# Replacements in an antibody Fv directed at the At5g35370 bulb-type lectin domain

The target is the bulb-type lectin domain of the Arabidopsis thaliana G-type lectin S-receptor-like serine/threonine-protein kinase At5g35370: TASNLRFVDSSKGAFLLSRNSIFKAGLFSPGGDDSSTGFYFSVVHVDSGSTIWSSNRDSPVSSSGTMNLTPQGISVIEDGKSQIPVWSTPVLASPVKSLRLTDAGNLLLLDHLNVSLWESFD

The starting binder is an antibody Fv, comprising VH and VL: VH: QVQLVQSGAEVKKPGASVKVSCKASGYKVKSYVMEWVRQAPRQGLEWMGEIFPHIDLTRLNQKFKDRVTMTRDTSTSTVYMELSSLRSEDTAVYYCARENDFGAFAYWGQGTLVTVSS VL: DIVMTQTPLSLSVTPGQPASISCRSSQSLLHLGYGSLLYWYLHKPGQPPQLLIYEASNRASGVPDRFSGSGSGTDFTLKISRVEAEDVGVYYCMQYLQLPYTFGGGTKVEIK

Folding the sequences together gives this model.
């Protein structure tokens, strides 16, 4: 089970914040909360709002969508519908222990030995 | 295993420049910010700045911003710090450092002594 | 700049006795997602600095449990329950909340 939870809770949902506070990761809509373009699990530069990485580029989810972290990886699901993810990480070599957003804006899935199983900058 | 190996000691005259390298292994250098810290003799640790190797962005201590340049070469997994217009008070050991999953400045290079003398 | 003030400047400790080092920041180091961004390092002679404590109270991997950190916000303490000969060196606190990242002035620990 993944247990490294450095999420920031807000009225708009939880997100990860890098230690240096430059980047955040979560389900965001391009151009802010008023966008009609849907939501993407993404890493965003906080001050400018620019997306530096996005998971579900062609398959946005509604405000009811979720990002789920399990020992199998990350999946993005449109909640209340089919449980088939709109996006997921590939099959990983071992179970995920934690998720980390680095100060460089890189999103990492780590095993119990803190070896990288997957990273967004790949 | 993460390892940071720095270039060797340098002796410079006042007014010259020095370029210290930090070669990363055990990870992709573009994946993490690289920090630079120095320590003058009998003094404390002083943060100089950092480079974001994947976007070639730097953030510098204002004290040094006119004299410090940080660059990278991702093909050789190496970052560089260059300090210009050297003064005797720039004599110090210069370190590169990188975060790990839990702590800032968790991995350190071995240090590079730069001696500025006439 | 956030000013980090360490006390004392030096300690001379009988082996096996406890030691305590104080670090105060000029403003809160509390981070929205990481608690207090306060880090402790040991700089032993002839070696690069070594991370001991991250986020005020968590021991880094391989650090003996005689080292403990405490505090939050602006007032932090590093304790060594039983000082050993290998613990000699200069201890630094560092804040990672805002630029420039700043270190305390250091506390030299010696065996008497």
């Amino acid at each position: 089970t993944a247990s490294n939870l450095r999420f920031v809770d807000s009225s708009k949902g939880a997100f990860l914040l890098s230690r240096n506070s430059i980047f955040k990761a979560g389900l965001f809509s391009p151009g802010g909360d008023d966008s009609s373009t849907g939501f993407y699990f993404s890493v965003v530069h906080v001050d400018s709002g620019s997306t530096i990485w996005s998971s579900n580029r062609d398959s946005p989810v509604s405000s009811s969508g979720t990002m789920n972290l399990t020992p199998q990886g990350i999946s993005v699901i449109e909640d209340g519908k089919s449980q088939i993810p709109v996006w997921s990480t590939p099959v990983l070599a071992s179970p995920v222990k934690s998720l980390r957003l680095t100060d460089a804006g890189n999103l990492l899935l780590l095993d119990h030995l803190n070896v990288s199983l997957w990273e967004s900058f790949d | 295993q993460v390892q940071l190996v720095q270039s060797g000691a340098e002796v410079k005259k006042p007014g010259a420049s020095v370029k210290v390298s930090c070669k990363a292994s055990g990870y992709k250098v573009k994946s993490y910010v690289m920090e630079w810290v120095r320590q003058a003799p009998r003094q404390g640790l002083e943060w100089m700045g950092e480079i974001f190797p994947h976007i070639d962005l730097t953030r510098l201590n204002q004290k040094f911003k006119d004299r410090v340049t940080m660059t990278r070469d991702t093909s050789t997994s190496t970052v560089y710090m260059e300090l210009s217009s050297l003064r005797s008070e720039d004599t110090a050991v210069y370190y590169c450092a990188r975060e790990n999953d839990f702590g800032a400045f968790a991995y350190w290079g071995q240090g590079t002594l730069v001696t500025v003398s006439s | 700049d956030i000013v980090m003030t360490q006390t004392p400047l030096s300690l001379s400790v009988t082996p096996g006795q406890p030691a305590s080092i104080s670090c105060r920041s000029s403003q809160s180091l509390l981070h929205l997602g990481y608690g207090s961004l306060l880090y402790w390092y040991l700089h032993k002679p002839g070696q690069p600095p070594q991370l001991l404590i991250y986020e005020a109270s968590n021991r880094a991997s391989g650090v003996p449990d005689r080292f403990s950190g405490s505090g939050s916000g602006t007032d932090f303490t590093l304790k060594i329950s039983r000082v050993e000969a290998e613990d000699v060196g200069v201890y630094y606190c560092m804040q990672y909340l805002q630029l420039p990242y700043t270190f305390g002035g250091g506390t030299k620990v010696e065996i008497k």

The site spans target loops and strands. VL gathers around target Arg19, while CDR-H2 covers the hydrophobic target pair Ile22 and Phe23. CDR-H1 meets target Asp103, Ala104, Glu119 and Asp122, and CDR-H3 reaches target Arg100 and Asn114.

All structures and binding effects here are inferred by computation, not observed experimentally. Numbering is sequential along each chain rather than following an antibody scheme. Each trial is compared with the parent sequence, meaning the best design up to that point.

## Trial 1: VH K30A and S31W

For binding to the target, VH K30A with S31W is predicted to be beneficial. VH Lys30 only grazes target Phe121, so alanine gives up little. VH Ser31 hydrogen bonds to target Glu119, whereas tryptophan lies against target Phe121 and Asp122.

The pose also shifts, bringing VH Leu57 onto target Ile22 and VH Phe102 onto target Leu110, while VH Lys28 loses its salt bridge to target Asp122. Broader nonpolar contact may explain the gain, though neither replacement can be credited alone. Both enter the parent sequence.

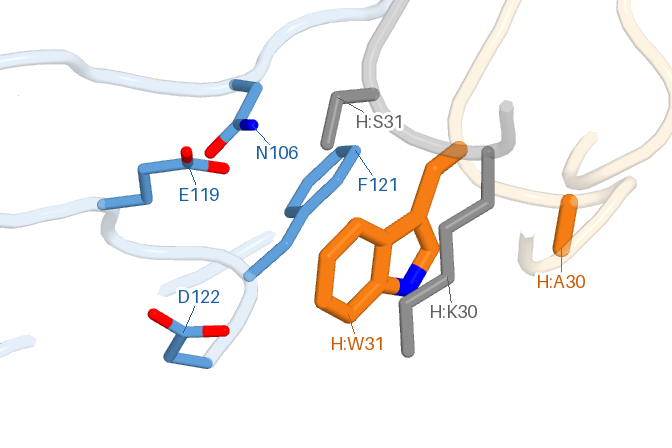
VH S31W and K30A near target Glu119, Phe121 and Asp122, with old side chains gray, new ones orange and target residues blue. Here and below, any dashes link polar atoms that lie close in one sampled model; the text goes by what most predictions agree on, which may be fewer bonds.

## Trial 2: VH W31A and Y32F

VH W31A with Y32F on the target: a probable impairment, as modelled. VH Ala31 keeps tryptophan's contact with target Phe121 but not Asp122. VH residue 32 just brushes target Ala104 with or without its hydroxyl. Nearby, VH His54 loses its hydrogen bond and packing with that alanine, which may contribute. The parent sequence stays.

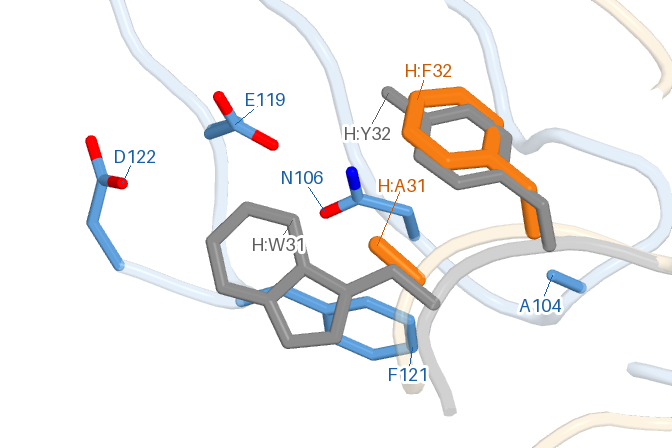
VH W31A and Y32F near target Ala104, Phe121 and Asp122.

## Trial 3: VH W31A and F102N, VL S36T

With VH W31A, VH F102N and VL S36T, predicted engagement with the target fades. VH Phe102, in CDR-H3, rests against target Arg100, Leu110 and Asn114, and asparagine offers only a hydrogen bond to that arginine. VH Ala31 again lacks the target Asp122 contact, and VL residue 36 makes no lasting contact either way. Losing the phenyl ring is a plausible but unisolated cause. None is kept.

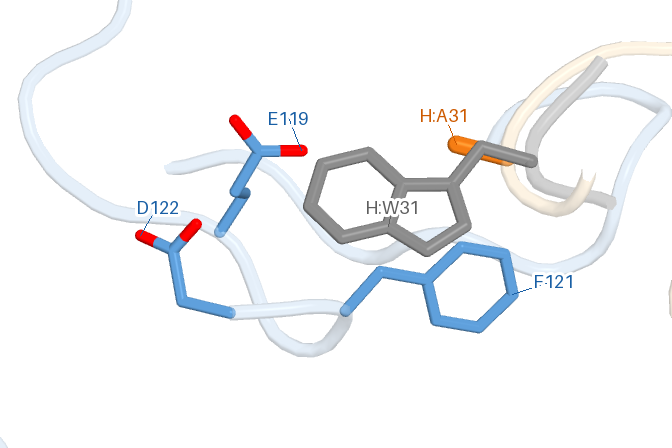
VH W31A near target Glu119, Phe121 and Asp122.

## Trial 4: VH W31K

Here the binder carries VH W31K, which roughly matches the parent sequence in predicted binding. Lysine retains contact with target Phe121 and forms salt bridges to target Glu119 and Asp122. Its charge suits this acidic patch, but the cost of shedding water may cancel the benefit. Tryptophan stays.

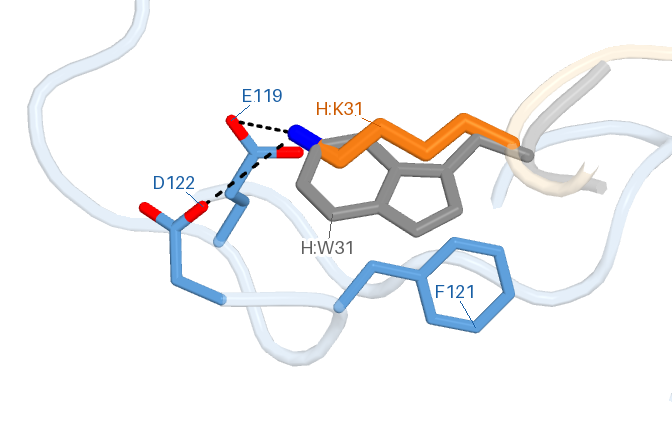
VH W31K beside target Glu119, Phe121 and Asp122.

## Trial 5: VH V33F and F52D

For binding to the target, VH V33F with F52D is predicted to be highly detrimental. VH Phe33 keeps valine's contacts with target Asp103 and Ala104 and adds target Ile22. In CDR-H2, however, VH Phe52 covers target Ile22 and Phe23, while aspartate scarcely reaches the latter. A carboxylate is a poor partner for this greasy patch, although bulk at VH 33 could also be responsible. Both are dropped.

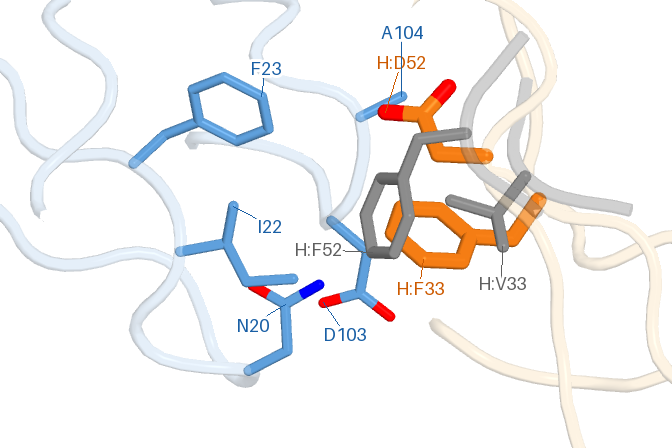
VH V33F and F52D near target Ile22, Phe23, Asp103 and Ala104.

## Trial 6: VH F52Y and F102W

VH F52Y with F102W on the target: a predicted impairment. VH Tyr52 still covers target Ile22 and Phe23 and adds a hydrogen bond to target Asn20. VH Trp102 meets the same residues as phenylalanine. These direct contacts do not explain the decline, though larger rings may disturb their neighbors, since VL Tyr34 leaves target Arg100. Neither is retained.

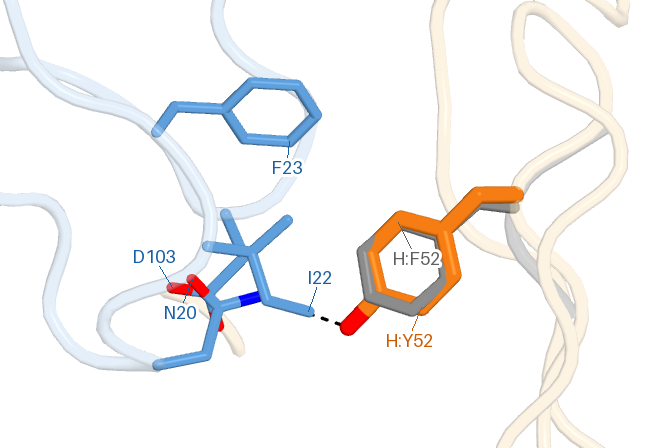
VH F52Y near target Asn20, Ile22 and Phe23.

## Trial 7: VH W31Y and V33R

With VH W31Y and V33R, modelled engagement with the target fades sharply. VH Tyr31 stays against target Phe121 and gains hydrogen bonds there and at target Asp122. VH Arg33 keeps valine's partners and adds a salt bridge to target Asp103.

Meanwhile, VH His54 loses packing with target Ala104, and VH Leu57 with target Ile22. Fitting arginine into a valine's space may displace CDR-H2, but the pair does not isolate this. The parent sequence is unchanged.

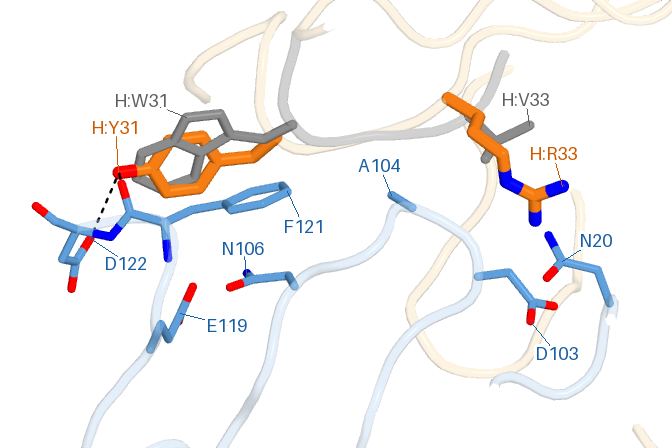
VH W31Y and V33R near target Asp103, Ala104, Phe121 and Asp122.

## Trial 8: VH F102D

This binder carries VH F102D, which underperforms the parent sequence in predicted binding. The ring's contacts with target Arg100, Leu110 and Asn114 disappear, and aspartate merely skims target Thr1 instead of pairing with the arginine. This single replacement suggests that the patch rewards nonpolar coverage over an opposite charge. Phenylalanine stays.

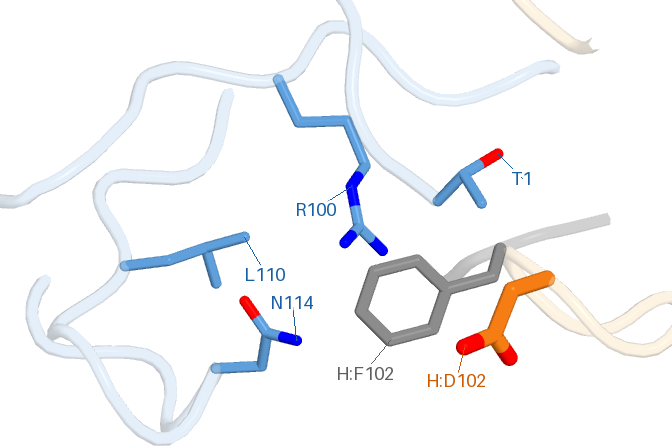
VH F102D with target Thr1, Arg100, Leu110 and Asn114.

## Trial 9: VH D101S

For binding to the target, VH D101S is computed to be about neutral. This CDR-H3 aspartate leans on target Leu108, while serine instead hydrogen bonds through its backbone to target Arg100. The carboxylate therefore seems dispensable, but the replacement is not adopted.

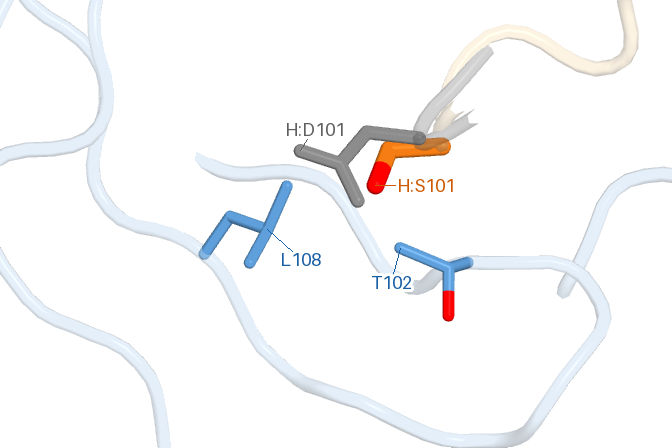
VH D101S near target Thr102 and Leu108.

## Trial 10: VH W31A

VH W31A on the target: a predicted wash. Alanine touches target Phe121 but gives up target Asp122, while VH Pro53 and His54 pick up contacts that may compensate. The indole thus appears unnecessary, which points toward the accompanying replacements, or the combinations, in trials 2 and 3. The parent sequence keeps tryptophan.

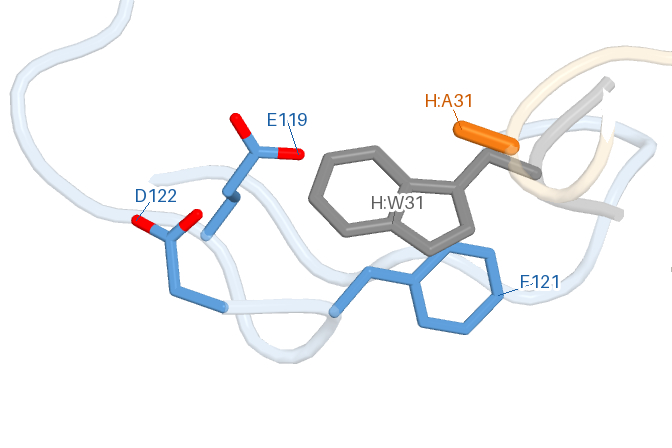
VH W31A beside target Glu119, Phe121 and Asp122.

## Trial 11: VH F52I

The VH F52I variant's engagement with the target is expected to intensify slightly. Isoleucine covers target Ile22 and Phe23 just as phenylalanine does, and VH Asp101 gains contact with target Thr102. Aromaticity is apparently unnecessary here, and a compact branched chain may fit a little better. F52I joins the parent sequence.

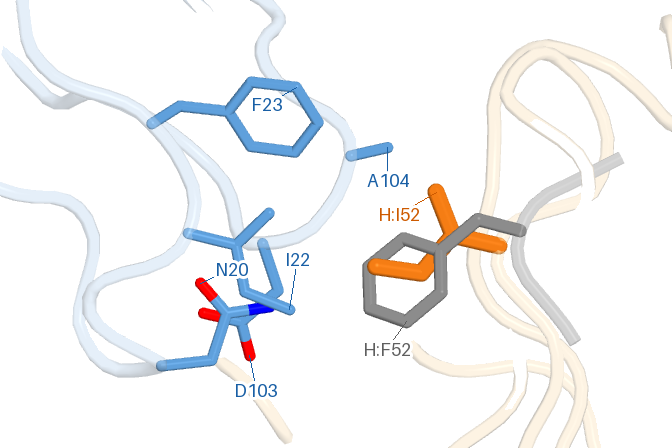
VH F52I near target Ile22 and Phe23.

## Trial 12: VH W31K

Now the binder carries VH W31K, which about equals the updated parent sequence in predicted binding. Lysine preserves the target Phe121 contact and exchanges tryptophan's contact with target Asp122 for a salt bridge to target Glu119. Again, charge pairing brings no evident advantage, and tryptophan remains.

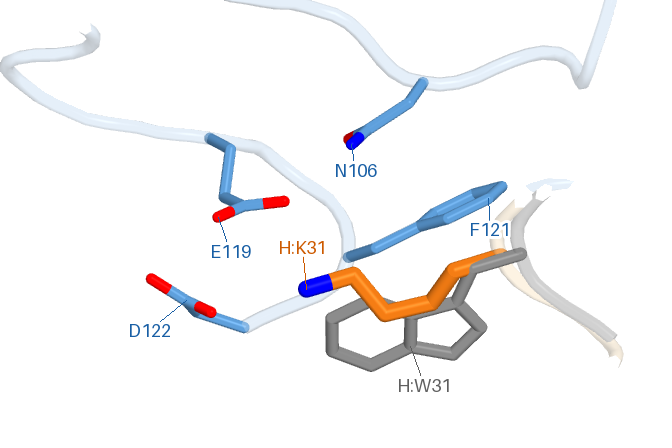
VH W31K near target Asn106, Glu119, Phe121 and Asp122.

## Trial 13: VH F102H

For binding to the target, VH F102H is predicted to be strongly detrimental. Histidine touches and hydrogen bonds to target Arg100 but lacks phenylalanine's contacts with target Leu110 and Asn114. VL Tyr34 also leaves target Arg100, and VL Leu37 leaves target Arg19. A smaller, more polar ring seems unable to cover this surface, so phenylalanine is retained.

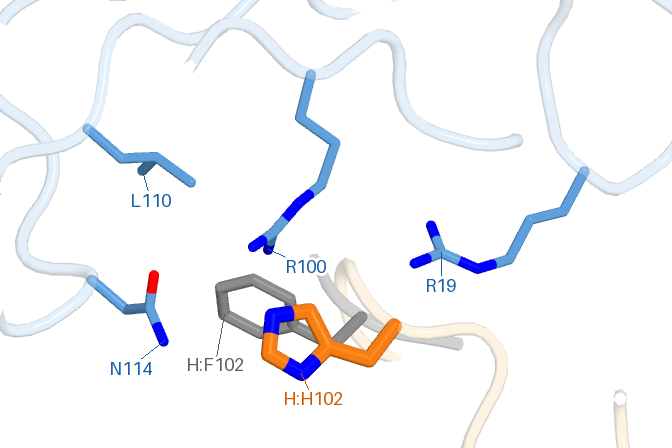
VH F102H with target Arg19, Arg100, Leu110 and Asn114.

## Trial 14: VH H54N, VL G33I and Y96N

VH H54N with VL G33I and Y96N on the target: a predicted improvement. VH Asn54 preserves histidine's hydrogen bond to the target Ala104 backbone without its packing. In CDR-L1, VL Ile33 lightly touches target Asn4, Leu16 and Leu17, where glycine has no stable contact. VL Asn96, like tyrosine, lies against target Arg19 and bonds to it through the backbone.

VH Glu99 also gains a salt bridge to target Arg19. The benefit cannot be assigned to one replacement, and all three enter the parent sequence.

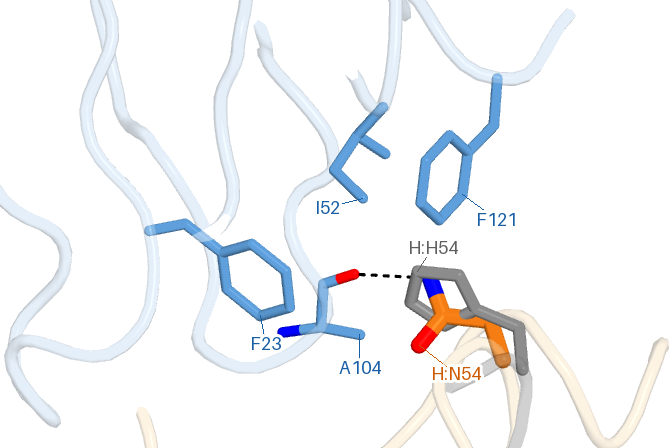
VH H54N near target Phe23, Ile52, Ala104 and Phe121.

## Trial 15: VL N96Y

The VL N96Y variant's modelled engagement with the target remains steady. Both residues at this CDR-L3 position touch target Arg19 and hydrogen bond to it through the backbone, which may explain the tolerance. This reversal suggests that the preceding gain owes more to VH H54N, VL G33I or both. Asparagine stays.

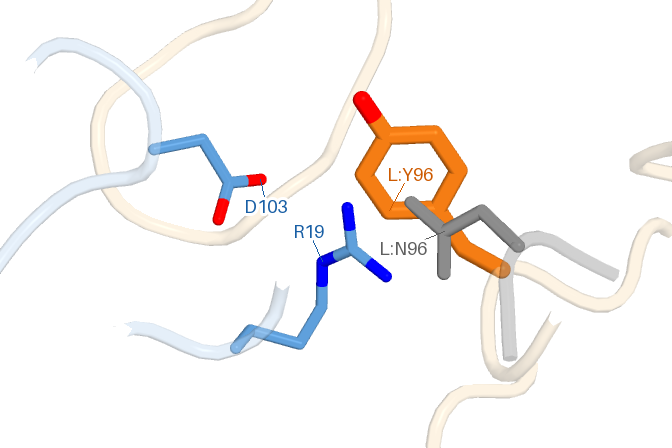
VL N96Y near target Arg19 and Asp103.

## Trial 16: VH I55H and VL I33L

This binder carries VH I55H and VL I33L, and falls short of the parent sequence in predicted binding. VH Ile55 spans target Phe23 and His45, but histidine keeps only the latter, and VH Ile52 and Arg59 both leave target Ile22. VL Leu33 settles against target Arg6 and Leu17, replacing isoleucine's faint contacts. Poorer coverage of the hydrophobic patch is a plausible cause, though either replacement could contribute. Both are discarded.

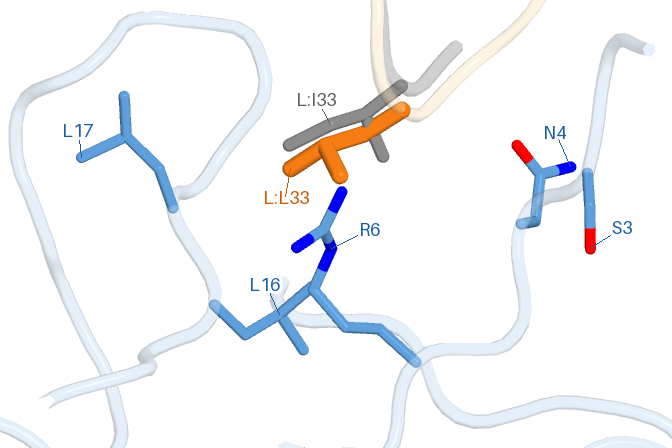
VL I33L near target Asn4, Arg6, Leu16 and Leu17.

## Trial 17: VH I52R, N54L and D101M

For binding to the target, combining VH I52R, N54L and D101M is predicted to be severely detrimental. VH Arg52 keeps target Phe23 but abandons Ile22, reaching target Ala104 and the Asp103 backbone. VH Leu54 touches target Phe121 but cannot supply asparagine's hydrogen bond to target Ala104. VH Met101 trades target Thr102 for Leu110, which VH Phe102 loses. Any of these disruptions could matter, and the parent sequence stands.

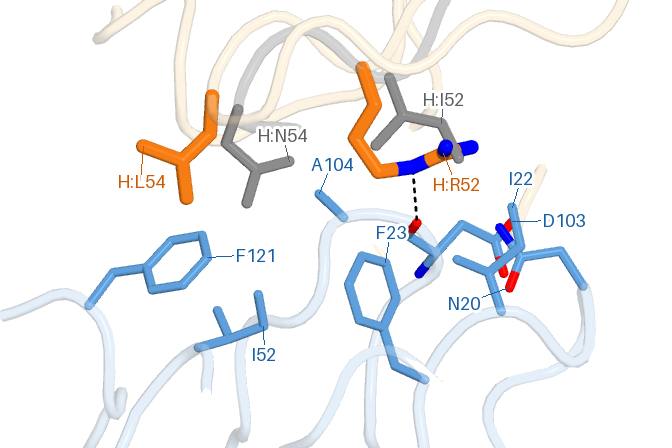
VH I52R and N54L near target Ile22, Phe23, Asp103, Ala104 and Phe121.

## Trial 18: VH W31A, I52F and G103D

VH W31A, I52F and G103D on the target: a computed wash. VH Ala31 retains only target Phe121, and VH Phe52 covers the same pair as isoleucine. VH Gly103 hardly meets the target, whereas aspartate forms a salt bridge to target Arg100 and a hydrogen bond to the target Asp103 backbone. It also approaches that residue's negative charge, perhaps offsetting the gains. None is carried forward.

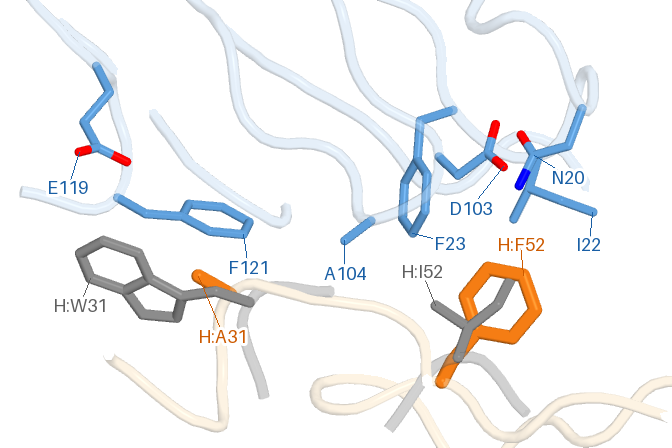
VH I52F and W31A near target Ile22, Phe23, Glu119 and Phe121.

## The best design and what this target favors

The best design is the trial 14 variant, with far better predicted binding than the start. It carries VH K30A, S31W, F52I and H54N, plus VL G33I and Y96N.

Its sequence is: VH: QVQLVQSGAEVKKPGASVKVSCKASGYKVAWYVMEWVRQAPRQGLEWMGEIIPNIDLTRLNQKFKDRVTMTRDTSTSTVYMELSSLRSEDTAVYYCARENDFGAFAYWGQGTLVTVSS VL: DIVMTQTPLSLSVTPGQPASISCRSSQSLLHLIYGSLLYWYLHKPGQPPQLLIYEASNRASGVPDRFSGSGSGTDFTLKISRVEAEDVGVYYCMQNLQLPYTFGGGTKVEIK

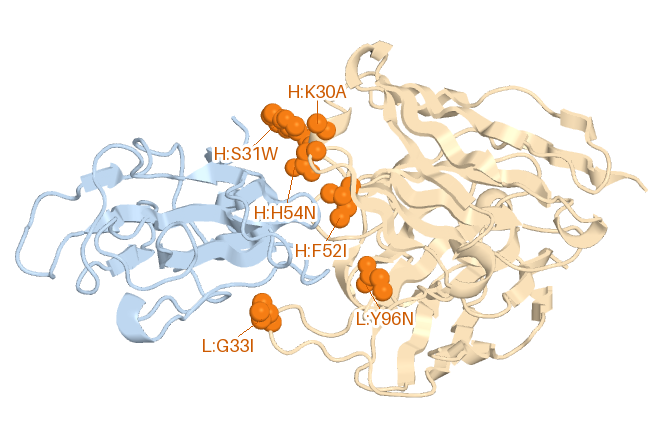
The whole final complex, with the target pale blue, the binder pale orange and side chains that differ from the start as orange spheres.

The predictions favor nonpolar coverage of two patches. Against target Arg100, Leu110 and Asn114, they prefer phenylalanine at VH 102, where aspartate is worse and histidine far worse. Over target Ile22 and Phe23, they favor hydrophobic CDR-H2 residues: isoleucine slightly ahead of phenylalanine at VH 52, supported by VH Ile55 and Leu57.

Around these patches, the favored design keeps a small valine at VH 33 and a side chain at VH 54 that can hydrogen bond to the target Ala104 backbone. VH Glu99 and VL Glu55 pair with target Arg19 and Arg100, respectively, while VL Tyr34, Leu37, Asn96 and Tyr101 surround target Arg19. There is latitude at VH 31 (tryptophan, lysine or alanine), VH 101 (aspartate or serine) and VL 96 (asparagine or tyrosine).

The predictions argue most directly against polar replacements at VH 102. They also disfavor charge at VH 52, bulk at VH 33 and histidine at VH 55, although that evidence comes only from combined replacements. An extra salt bridge or hydrogen bond does not by itself improve predicted binding, especially when it comes at the expense of nonpolar contact.